The target is a bacterial putative oxidoreductase.

Target sequence: MADPDPFRPLAGRRALVTGASSGIGRAIAEILAGAGAAVVVSARRAERLETVVSGIEAAGGIAHAAPADAADNAAVDALWTTATAALGGLPDLVVANAGRGLQGGVLSSDEAAWEEMTRLNVLGAMHLMRVAAEALRAVHDGPSDDVPRDLFVIGSVVGTNVSPFSGVYGATKFAVEAAAEALRREVGKSGVRVTTIKPGIVASEFQEVAGYDHENFGQVIEKFGAMLDPEDVARCIRFVASQPANVHVNTLTVRPVGQDYP

Starting nanobody, numbered sequentially along its chain: QVQLQESGGGLVQPGGSLTLSCAASGYPIALLVMGWFRQAPGKENEGVAAISPSGGYKTYADSVKGRFTISRDNAKDTVYLRMNSLKPEDTAIYYCASGKFNSLLTVDYDYWGQGTQVTVSS

Modelled complex:
Amino acid sequence: MADPDPFRPLAGRRALVTGASSGIGRAIAEILAGAGAAVVVSARRAERLETVVSGIEAAGGIAHAAPADAADNAAVDALWTTATAALGGLPDLVVANAGRGLQGGVLSSDEAAWEEMTRLNVLGAMHLMRVAAEALRAVHDGPSDDVPRDLFVIGSVVGTNVSPFSGVYGATKFAVEAAAEALRREVGKSGVRVTTIKPGIVASEFQEVAGYDHENFGQVIEKFGAMLDPEDVARCIRFVASQPANVHVNTLTVRPVGQDYP
Amino acid sequence: QVQLQESGGGLVQPGGSLTLSCAASGYPIALLVMGWFRQAPGKENEGVAAISPSGGYKTYADSVKGRFTISRDNAKDTVYLRMNSLKPEDTAIYYCASGKFNSLLTVDYDYWGQGTQVTVSS
Repeated sequence: MADPDPFRPLAGRRALVTGASSGIGRAIAEILAGAGAAVVVSARRAERLETVVSGIEAAGGIAHAAPADAADNAAVDALWTTATAALGGLPDLVVANAGRGLQGGVLSSDEAAWEEMTRLNVLGAMHLMRVAAEALRAVHDGPSDDVPRDLFVIGSVVGTNVSPFSGVYGATKFAVEAAAEALRREVGKSGVRVTTIKPGIVASEFQEVAGYDHENFGQVIEKFGAMLDPEDVARCIRFVASQPANVHVNTLTVRPVGQDYP
Repeated sequence: QVQLQESGGGLVQPGGSLTLSCAASGYPIALLVMGWFRQAPGKENEGVAAISPSGGYKTYADSVKGRFTISRDNAKDTVYLRMNSLKPEDTAIYYCASGKFNSLLTVDYDYWGQGTQVTVSS
């Protein structure tokens, strides 16, 4: 057999990406498809997903849209079934990326948003992690099984470091990252790699999390330089997923070089 | 919202060069994927180039690769398209565009400039 195609290191993988209509999730879907995976893209808005699918197909990739509310456990159960059918098999590369930001701390943030954000960022993400991990560990064929099976959780640098700007959002990232680490220990011997990706400042996510207005934005650029592009995060996922099944990069922090904290 | 204004179009001979500028206001372009599009007479709108928020990633239409360069100056909220080795087929109205939900691969641009005419004729 010829050597593996270095430009399609994920050929044959079946991916499911939540929060895939914009930002980091869209870039992940695009990069995984460009690397040879078949990708189901999920988010609430079907028309935004069709745009993502069209772009992937125009670039020669394979994608399917599956609208779902990631905060609704029944919708996530249905999404898993839909994704499995569309991909012709279990999703073996799952990216729990759906989430939302919220600026402010305990005293200053909009408390009306706390329950919805916690449901989406923590409880919905944990339910997807459970559904995926149960399905993937069940097909593991013993210690010699060398089929890679991946569950990625999109965390944040503020899931490890308390943010002065988004402390309640950060609390949800602490929670989901702790759950991901617990799950990693539960299923690693069953051949499921649970990986936490911790981005720093990403251009597509910045406004919702930090809430900077136009006048203050120039100060951020002068202090930190360029932010990450969503593709910088997506390339990390491609790298980790491309490792041989026995090799697990458990956690990866990726920041703009000028961002020392958080 | 984002307001975009193109400039720098004009008449050039085949093989000539032009640089288009797109000045933005109302939102920092450092948060946005920026793109250039063109519409030739009797043709549908065509993506020409796109550039990531940091400028670290760029895409080009096959027809312009190696001849056109997209760049950005986020401090000035400006995007550029340098067009070299121009051909009659490059004759079009060129538009600067952006959107909050777009990517380099997916065209979901909500904000468009008025356009600037580029004419390449011998």

All structures and binding outcomes here are computed predictions rather than measurements.

True or false: Y57F would cost the starting nanobody some of its predicted binding? True, and the loss is large. In CDR2, the binder's Y57 lies against target D229, E231, D232 and R235, hydrogen bonding to D232 and R235. Phenylalanine keeps the ring but lacks the hydroxyl, and the variant cannot be placed reliably on the target. This suggests that the hydroxyl's bonds help anchor the binder.

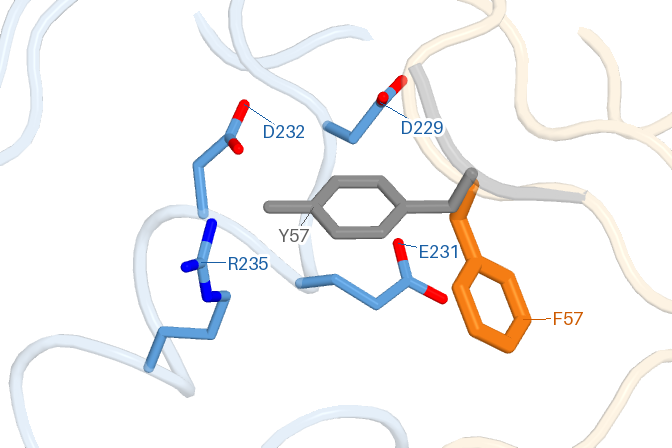
Y57F overlaid on the earlier pose, with the old side chain gray, the new one orange and target D229, E231, D232 and R235 blue. The close-ups each come from a single predicted structure, whose polar contacts are dashed; the discussion ignores those that don't recur across predictions.

True or false: L31V strengthens predicted binding? False; it gets weaker. The binder's L31, in CDR1, meets a hydrophobic patch formed by target A203, F206, F217 and M227. Valine keeps only A203 and F217, probably because it is too short to span the patch. Elsewhere, binder S103 loses its hydrogen bond to target R26.

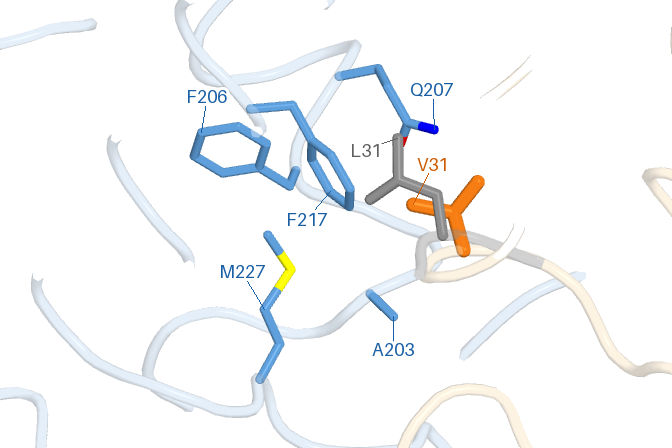
L31V beside target A203, F206, F217 and M227.

Is predicted binding increased, decreased or unchanged by Y57D+F101Y+N102V? Greatly decreased, so the starting design remains the current lead. There, binder F101 in CDR3 touches target S22 and R48 and bonds through its backbone to R26, which binder N102 only grazes. The variant has no dependable bound arrangement. Replacing Y57 with a negative charge beside target D229, E231 and D232 is a plausible cause, though the mutations are not separated.

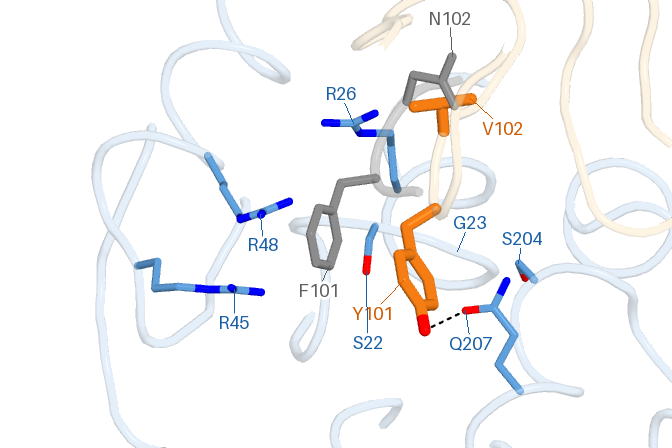
F101Y+N102V near target S22, R26 and R48.

Would P53Y be expected to bind better or worse than the current lead? Far better, and it becomes the current lead. In CDR2, binder P53 touches only target A203. Tyrosine keeps that contact, extends to target S204 and P230, and makes a backbone hydrogen bond to D229. Both the larger ring and the backbone NH, which proline lacks, may contribute.

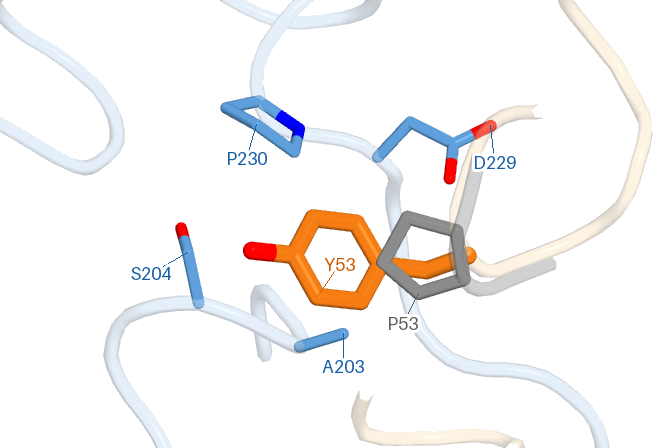
P53Y with target A203, S204, D229 and P230.

True or false: L31I would lower predicted binding? True, binding is expected to weaken. In the current lead, binder L31 reaches target A203, F206, Y212, F217 and M227, whereas isoleucine, like valine, retains just A203 and F217. Since leucine and isoleucine are the same size, shape seems to matter: branching next to the backbone may limit reach across the patch.

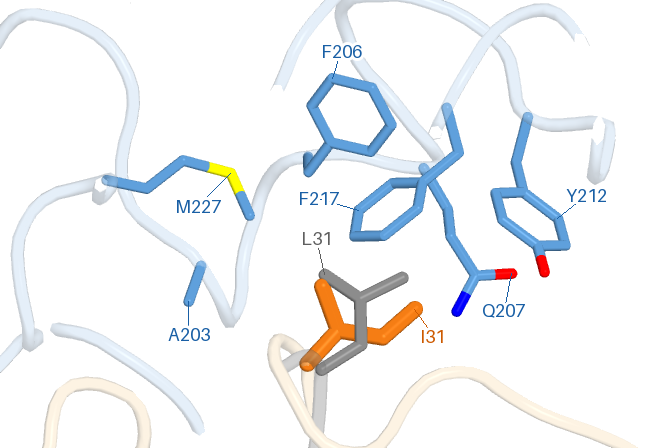
L31I among target A203, F206, Y212, F217 and M227.

True or false: L31F+G56N+T106S improves predicted binding? True, and all three mutations are carried forward. Binder F31 keeps target F206, F217 and M227, giving up A203 and Y212 while adding Q207. Binder N56 only brushes target D229, as glycine does. S106 preserves the hydrogen bond to target R26 but loses threonine's packing against R26 and T51, while binder V107 gains contact with the target's S54. An aromatic ring plausibly suits the patch around position 31, but it cannot be credited alone.

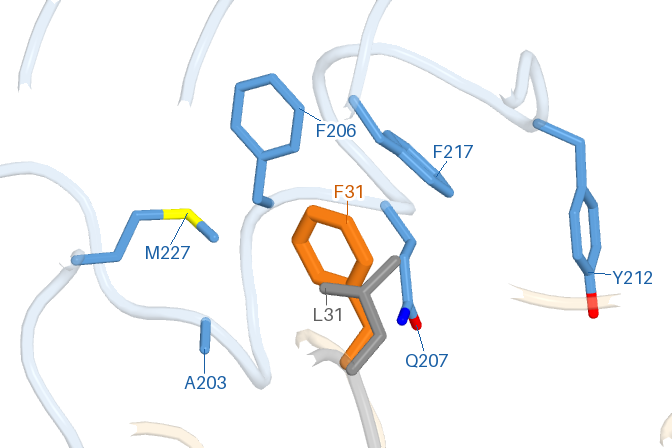
L31F with target A203, F206, Q207, Y212, F217 and M227.

Does F31Y+S103D+V107A leave predicted binding increased, decreased or unchanged? Sharply decreased. Binder Y31 hydrogen bonds to the backbone of target F217 and gains I221, but leaves F206 and Q207. Binder S103 hydrogen bonds to target R26 and E30; aspartate instead forms a salt bridge with R26 while sitting close to the negative E30. A107 loses valine's contact with target S54. Charge repulsion, lost packing and a hydroxyl in a hydrophobic patch could each contribute.

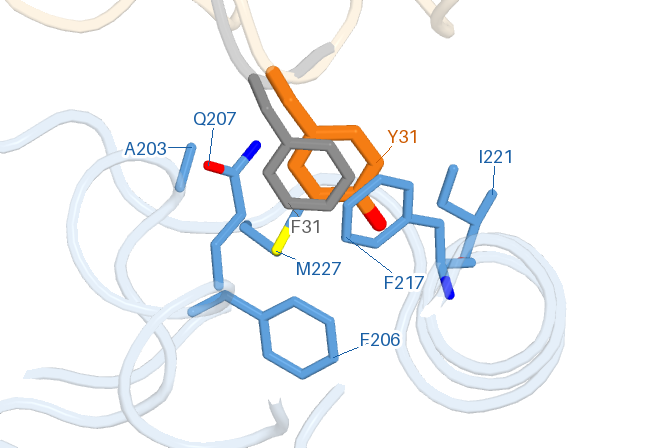
F31Y beside target F206, Q207, F217, I221 and M227.

Is Y27D+Y53L+Y57F predicted to bind better or worse than the current lead? Far worse. Binder Y27, in CDR1, normally hydrogen bonds to target Q207 and rests on F217, while Y53 and Y57 cover the region around target D229. With these tyrosines replaced, no reliable complex emerges. Y57F is damaging alone and may be enough to explain this, leaving the effects of the others unknown.

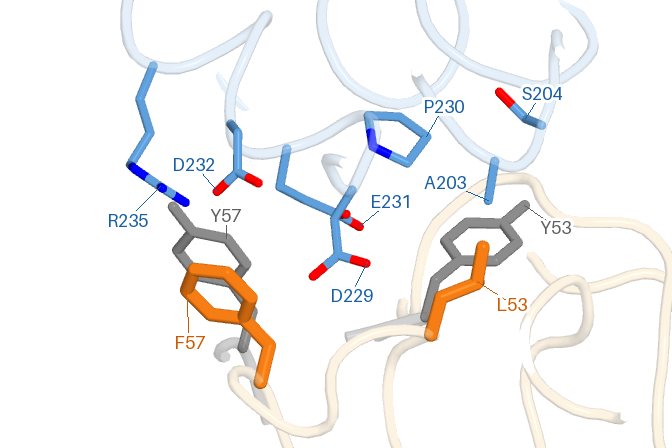
Y53L+Y57F near target A203, S204, D229, P230, D232 and R235.

True or false: Y53V+F101Y+L105A would cost the binder some predicted binding? False; it is about the same, and the current lead stays. Binder V53 loses target S204 and P230 but keeps A203 and the backbone bond to D229. Y101 leaves target S22 and R48 for G23, R26, A27 and E30, hydrogen bonding to E30 and the A27 backbone. A105 gives up target E30 and A59 and scarcely reaches T51. The binder also shifts: its N102 bonds to target E231 and its D108 pairs with R26, while its F31 and S103 lose F206 and R26, respectively. Gains may be offsetting losses.

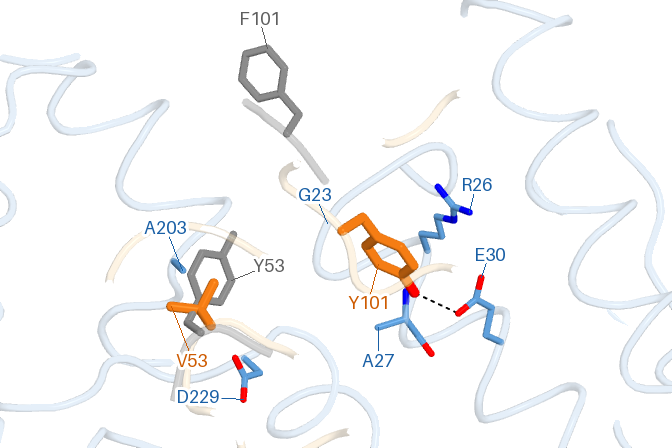
Y53V+F101Y, with the old binder laid onto the new pose, beside target R26, A27, E30, A203 and D229.

True or false: P28Y+K100N+L105M strengthens predicted binding? True, and this variant becomes the current lead. In CDR1, binder P28 touches target H214 and F217; tyrosine adds G218, I221 and a hydrogen bond to H214. Binder A30 and F31 also gain I221. Position 100 has no lasting target contact before or after, and M105 trades target E30 and A59 for T51 and G55. Binder F101 now rests on target R26, losing its backbone bond there along with S22 and R48. Fuller coverage of the helix around F217 is a likely benefit, although P28Y is not tested alone.

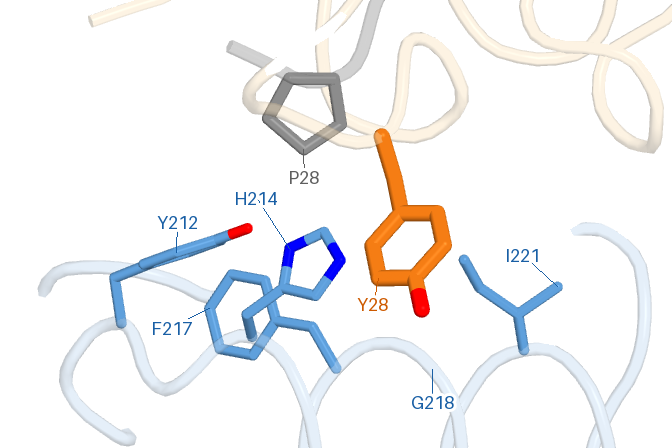
P28Y with target H214, F217, G218 and I221.

How should predicted binding after F101H be classified: increased, decreased or unchanged? Decreased, by a wide margin. Binder F101 lies against target R26, A27 and E30. Histidine moves to target S22 and hydrogen bonds with the backbones of G23 and S204. Binder N102 and S103 pick up contacts with R26, but N102 loses target E231, and M105 loses T51 and G55. The smaller, more polar ring seems to rearrange CDR3 at a cost that its new bonds do not repay.

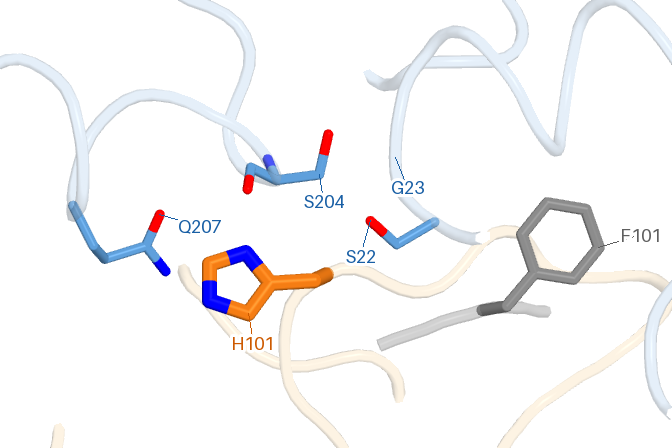
F101H, with the old binder laid onto the new pose, near target S22, G23, S204 and Q207.

Would Y28R+Y57L+F101Y be expected to bind better or worse than the current lead? Much worse. The variant removes the binder's Y28 ring from the target's H214 helix, takes away the Y57 bonds to target D232 and R235, and adds a hydroxyl to the ring lying against R26, A27 and E30. Its placement is too uncertain to reveal new contacts. Losing Y57 is again a likely factor, whereas F101Y is tolerated in an earlier combination.

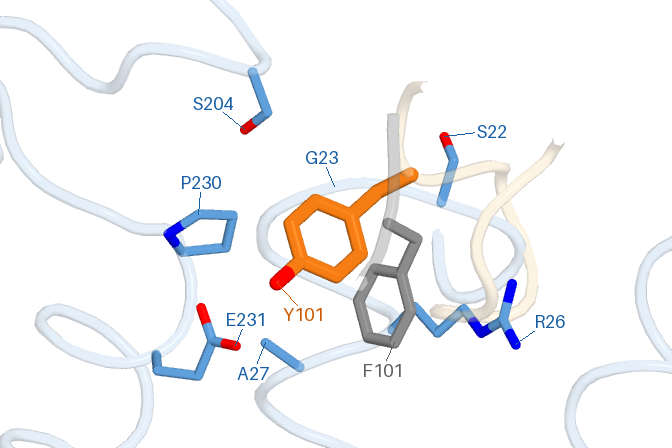
F101Y overlaid on the earlier pose, among target G23, R26, A27 and E231.

True or false: S52I+Y53V+N102H would sacrifice predicted binding? True, a great deal of it. Binder S52 hydrogen bonds to target D229, Y53 covers A203, S204 and P230, and N102 bonds to E231. The variant finds no convincing position on the target. Because Y53V is tolerated in another combination, suspicion falls more on isoleucine, whose side chain cannot bond to D229, or on histidine, though neither is isolated.

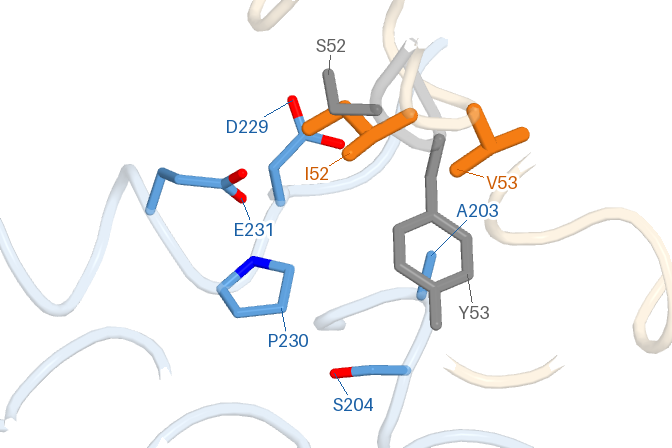
S52I+Y53V overlaid on the earlier pose, beside target A203, S204, D229 and P230.

True or false: Y27F+Y53R+F101Y tightens predicted binding? False; it weakens. Binder F27 still touches target Y212 but loses tyrosine's hydrogen bond to Q207. R53 bonds to Q207 and keeps target A203 and D229, yet loses S204 and P230. Y101 holds target R26 but exchanges A27 and E30 for S22. In the binder's CDR1, Y28 loses its bond to target H214, A30 loses I221 and F31 loses F206, and this wider loosening may explain the decline.

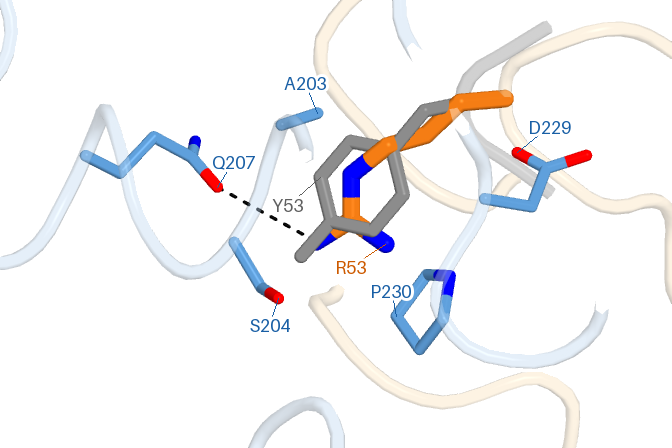
Y53R with target A203, S204, Q207, D229 and P230.

Is modelled binding increased, decreased or unchanged by Y28F+S54K+M105Q? Strongly decreased. Binder F28 touches only target H214, without the hydrogen bond. The binder's S54 bonds to target D229 through both side chain and backbone, whereas lysine lies against A226 instead, despite a charge that might suit aspartate. Q105 loses target G55 but bonds to the backbone of T51. The whole binder shifts, gaining some contacts while its Y27, A30 and F31 lose others. The missing bonds to D229 and H214 may underlie that movement.

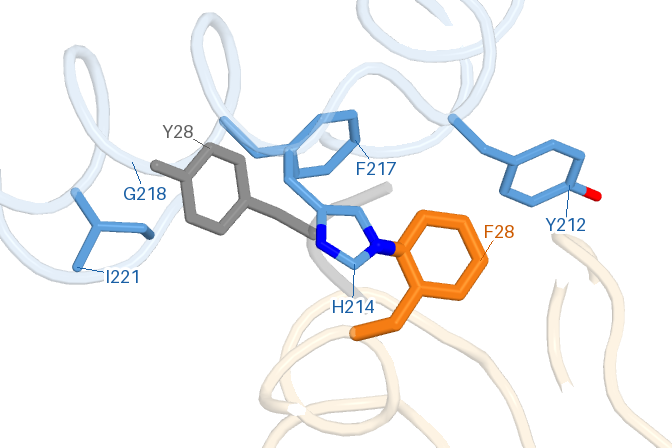
Y28F near target H214, F217, G218 and I221.

Is A30P+S54Y+D108Q expected to bind better or worse than the current lead? Far worse. In the current lead, binder A30 touches target I221, S54 bonds to D229, and D108 forms a salt bridge with R26. No trustworthy bound structure emerges for the variant, so contacts cannot identify the cause. Proline may strain CDR1, tyrosine may crowd D229, and glutamine lacks the charge for a salt bridge.

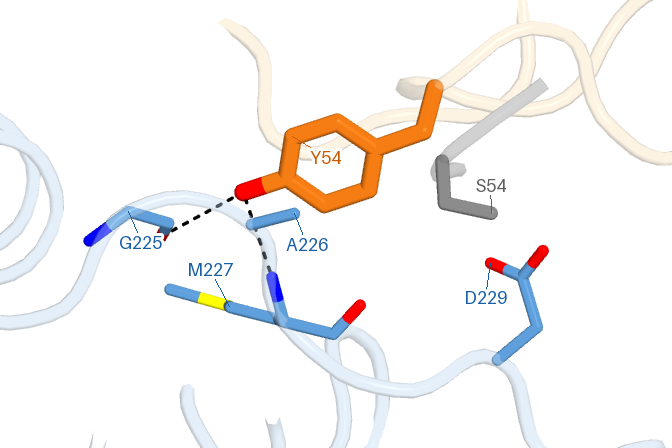
S54Y beside target G225, A226, M227 and D229.

The best design overall carries P28Y+L31F+P53Y+G56N+K100N+L105M+T106S. It is predicted to bind far better than the starting nanobody, with a confidently modelled interface.

Final sequence: QVQLQESGGGLVQPGGSLTLSCAASGYYIAFLVMGWFRQAPGKENEGVAAISYSGNYKTYADSVKGRFTISRDNAKDTVYLRMNSLKPEDTAIYYCASGNFNSLMSVDYDYWGQGTQVTVSS

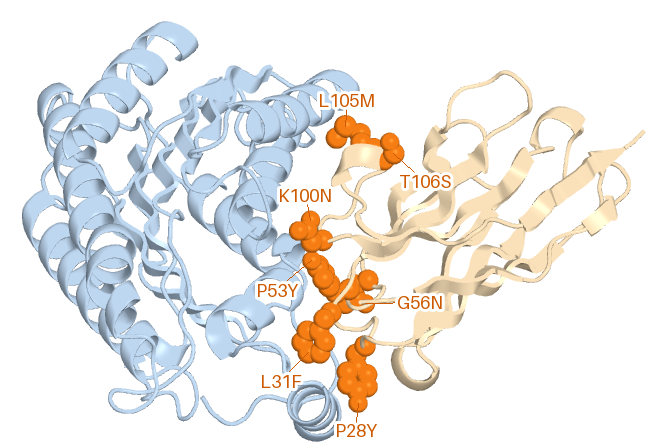
The whole final complex, with the target pale blue, the binder pale orange and side chains that differ from the start as orange spheres.

Against this target, the predictions favor a CDR2 that hydrogen bonds to the acidic region around target D229. That means small hydroxyl side chains at binder positions 52 and 54, and tyrosine at 57 to reach target D232 and R235. Tyrosine at 53 is the only mutation that improves predicted binding when tested alone.

In CDR1, they favor aromatic coverage of target F206, H214, F217, I221 and M227, supplied by binder Y28 and F31, with Y27 bonding to target Q207. In CDR3, they favor F101 against target R26, A27 and E30, accompanied by N102 bonding to E231, M105 resting on T51 and G55, and D108 pairing with R26. Most of these preferences rest on combined mutations and are correspondingly less certain.

The clearest things to avoid in the binder are removing the Y57 hydroxyl, placing valine or isoleucine at 31, and placing histidine at 101. More tentatively, the predictions disfavor bulky residues at 52 or 54, tyrosine at 31, and negative charges beside the target's acidic residues.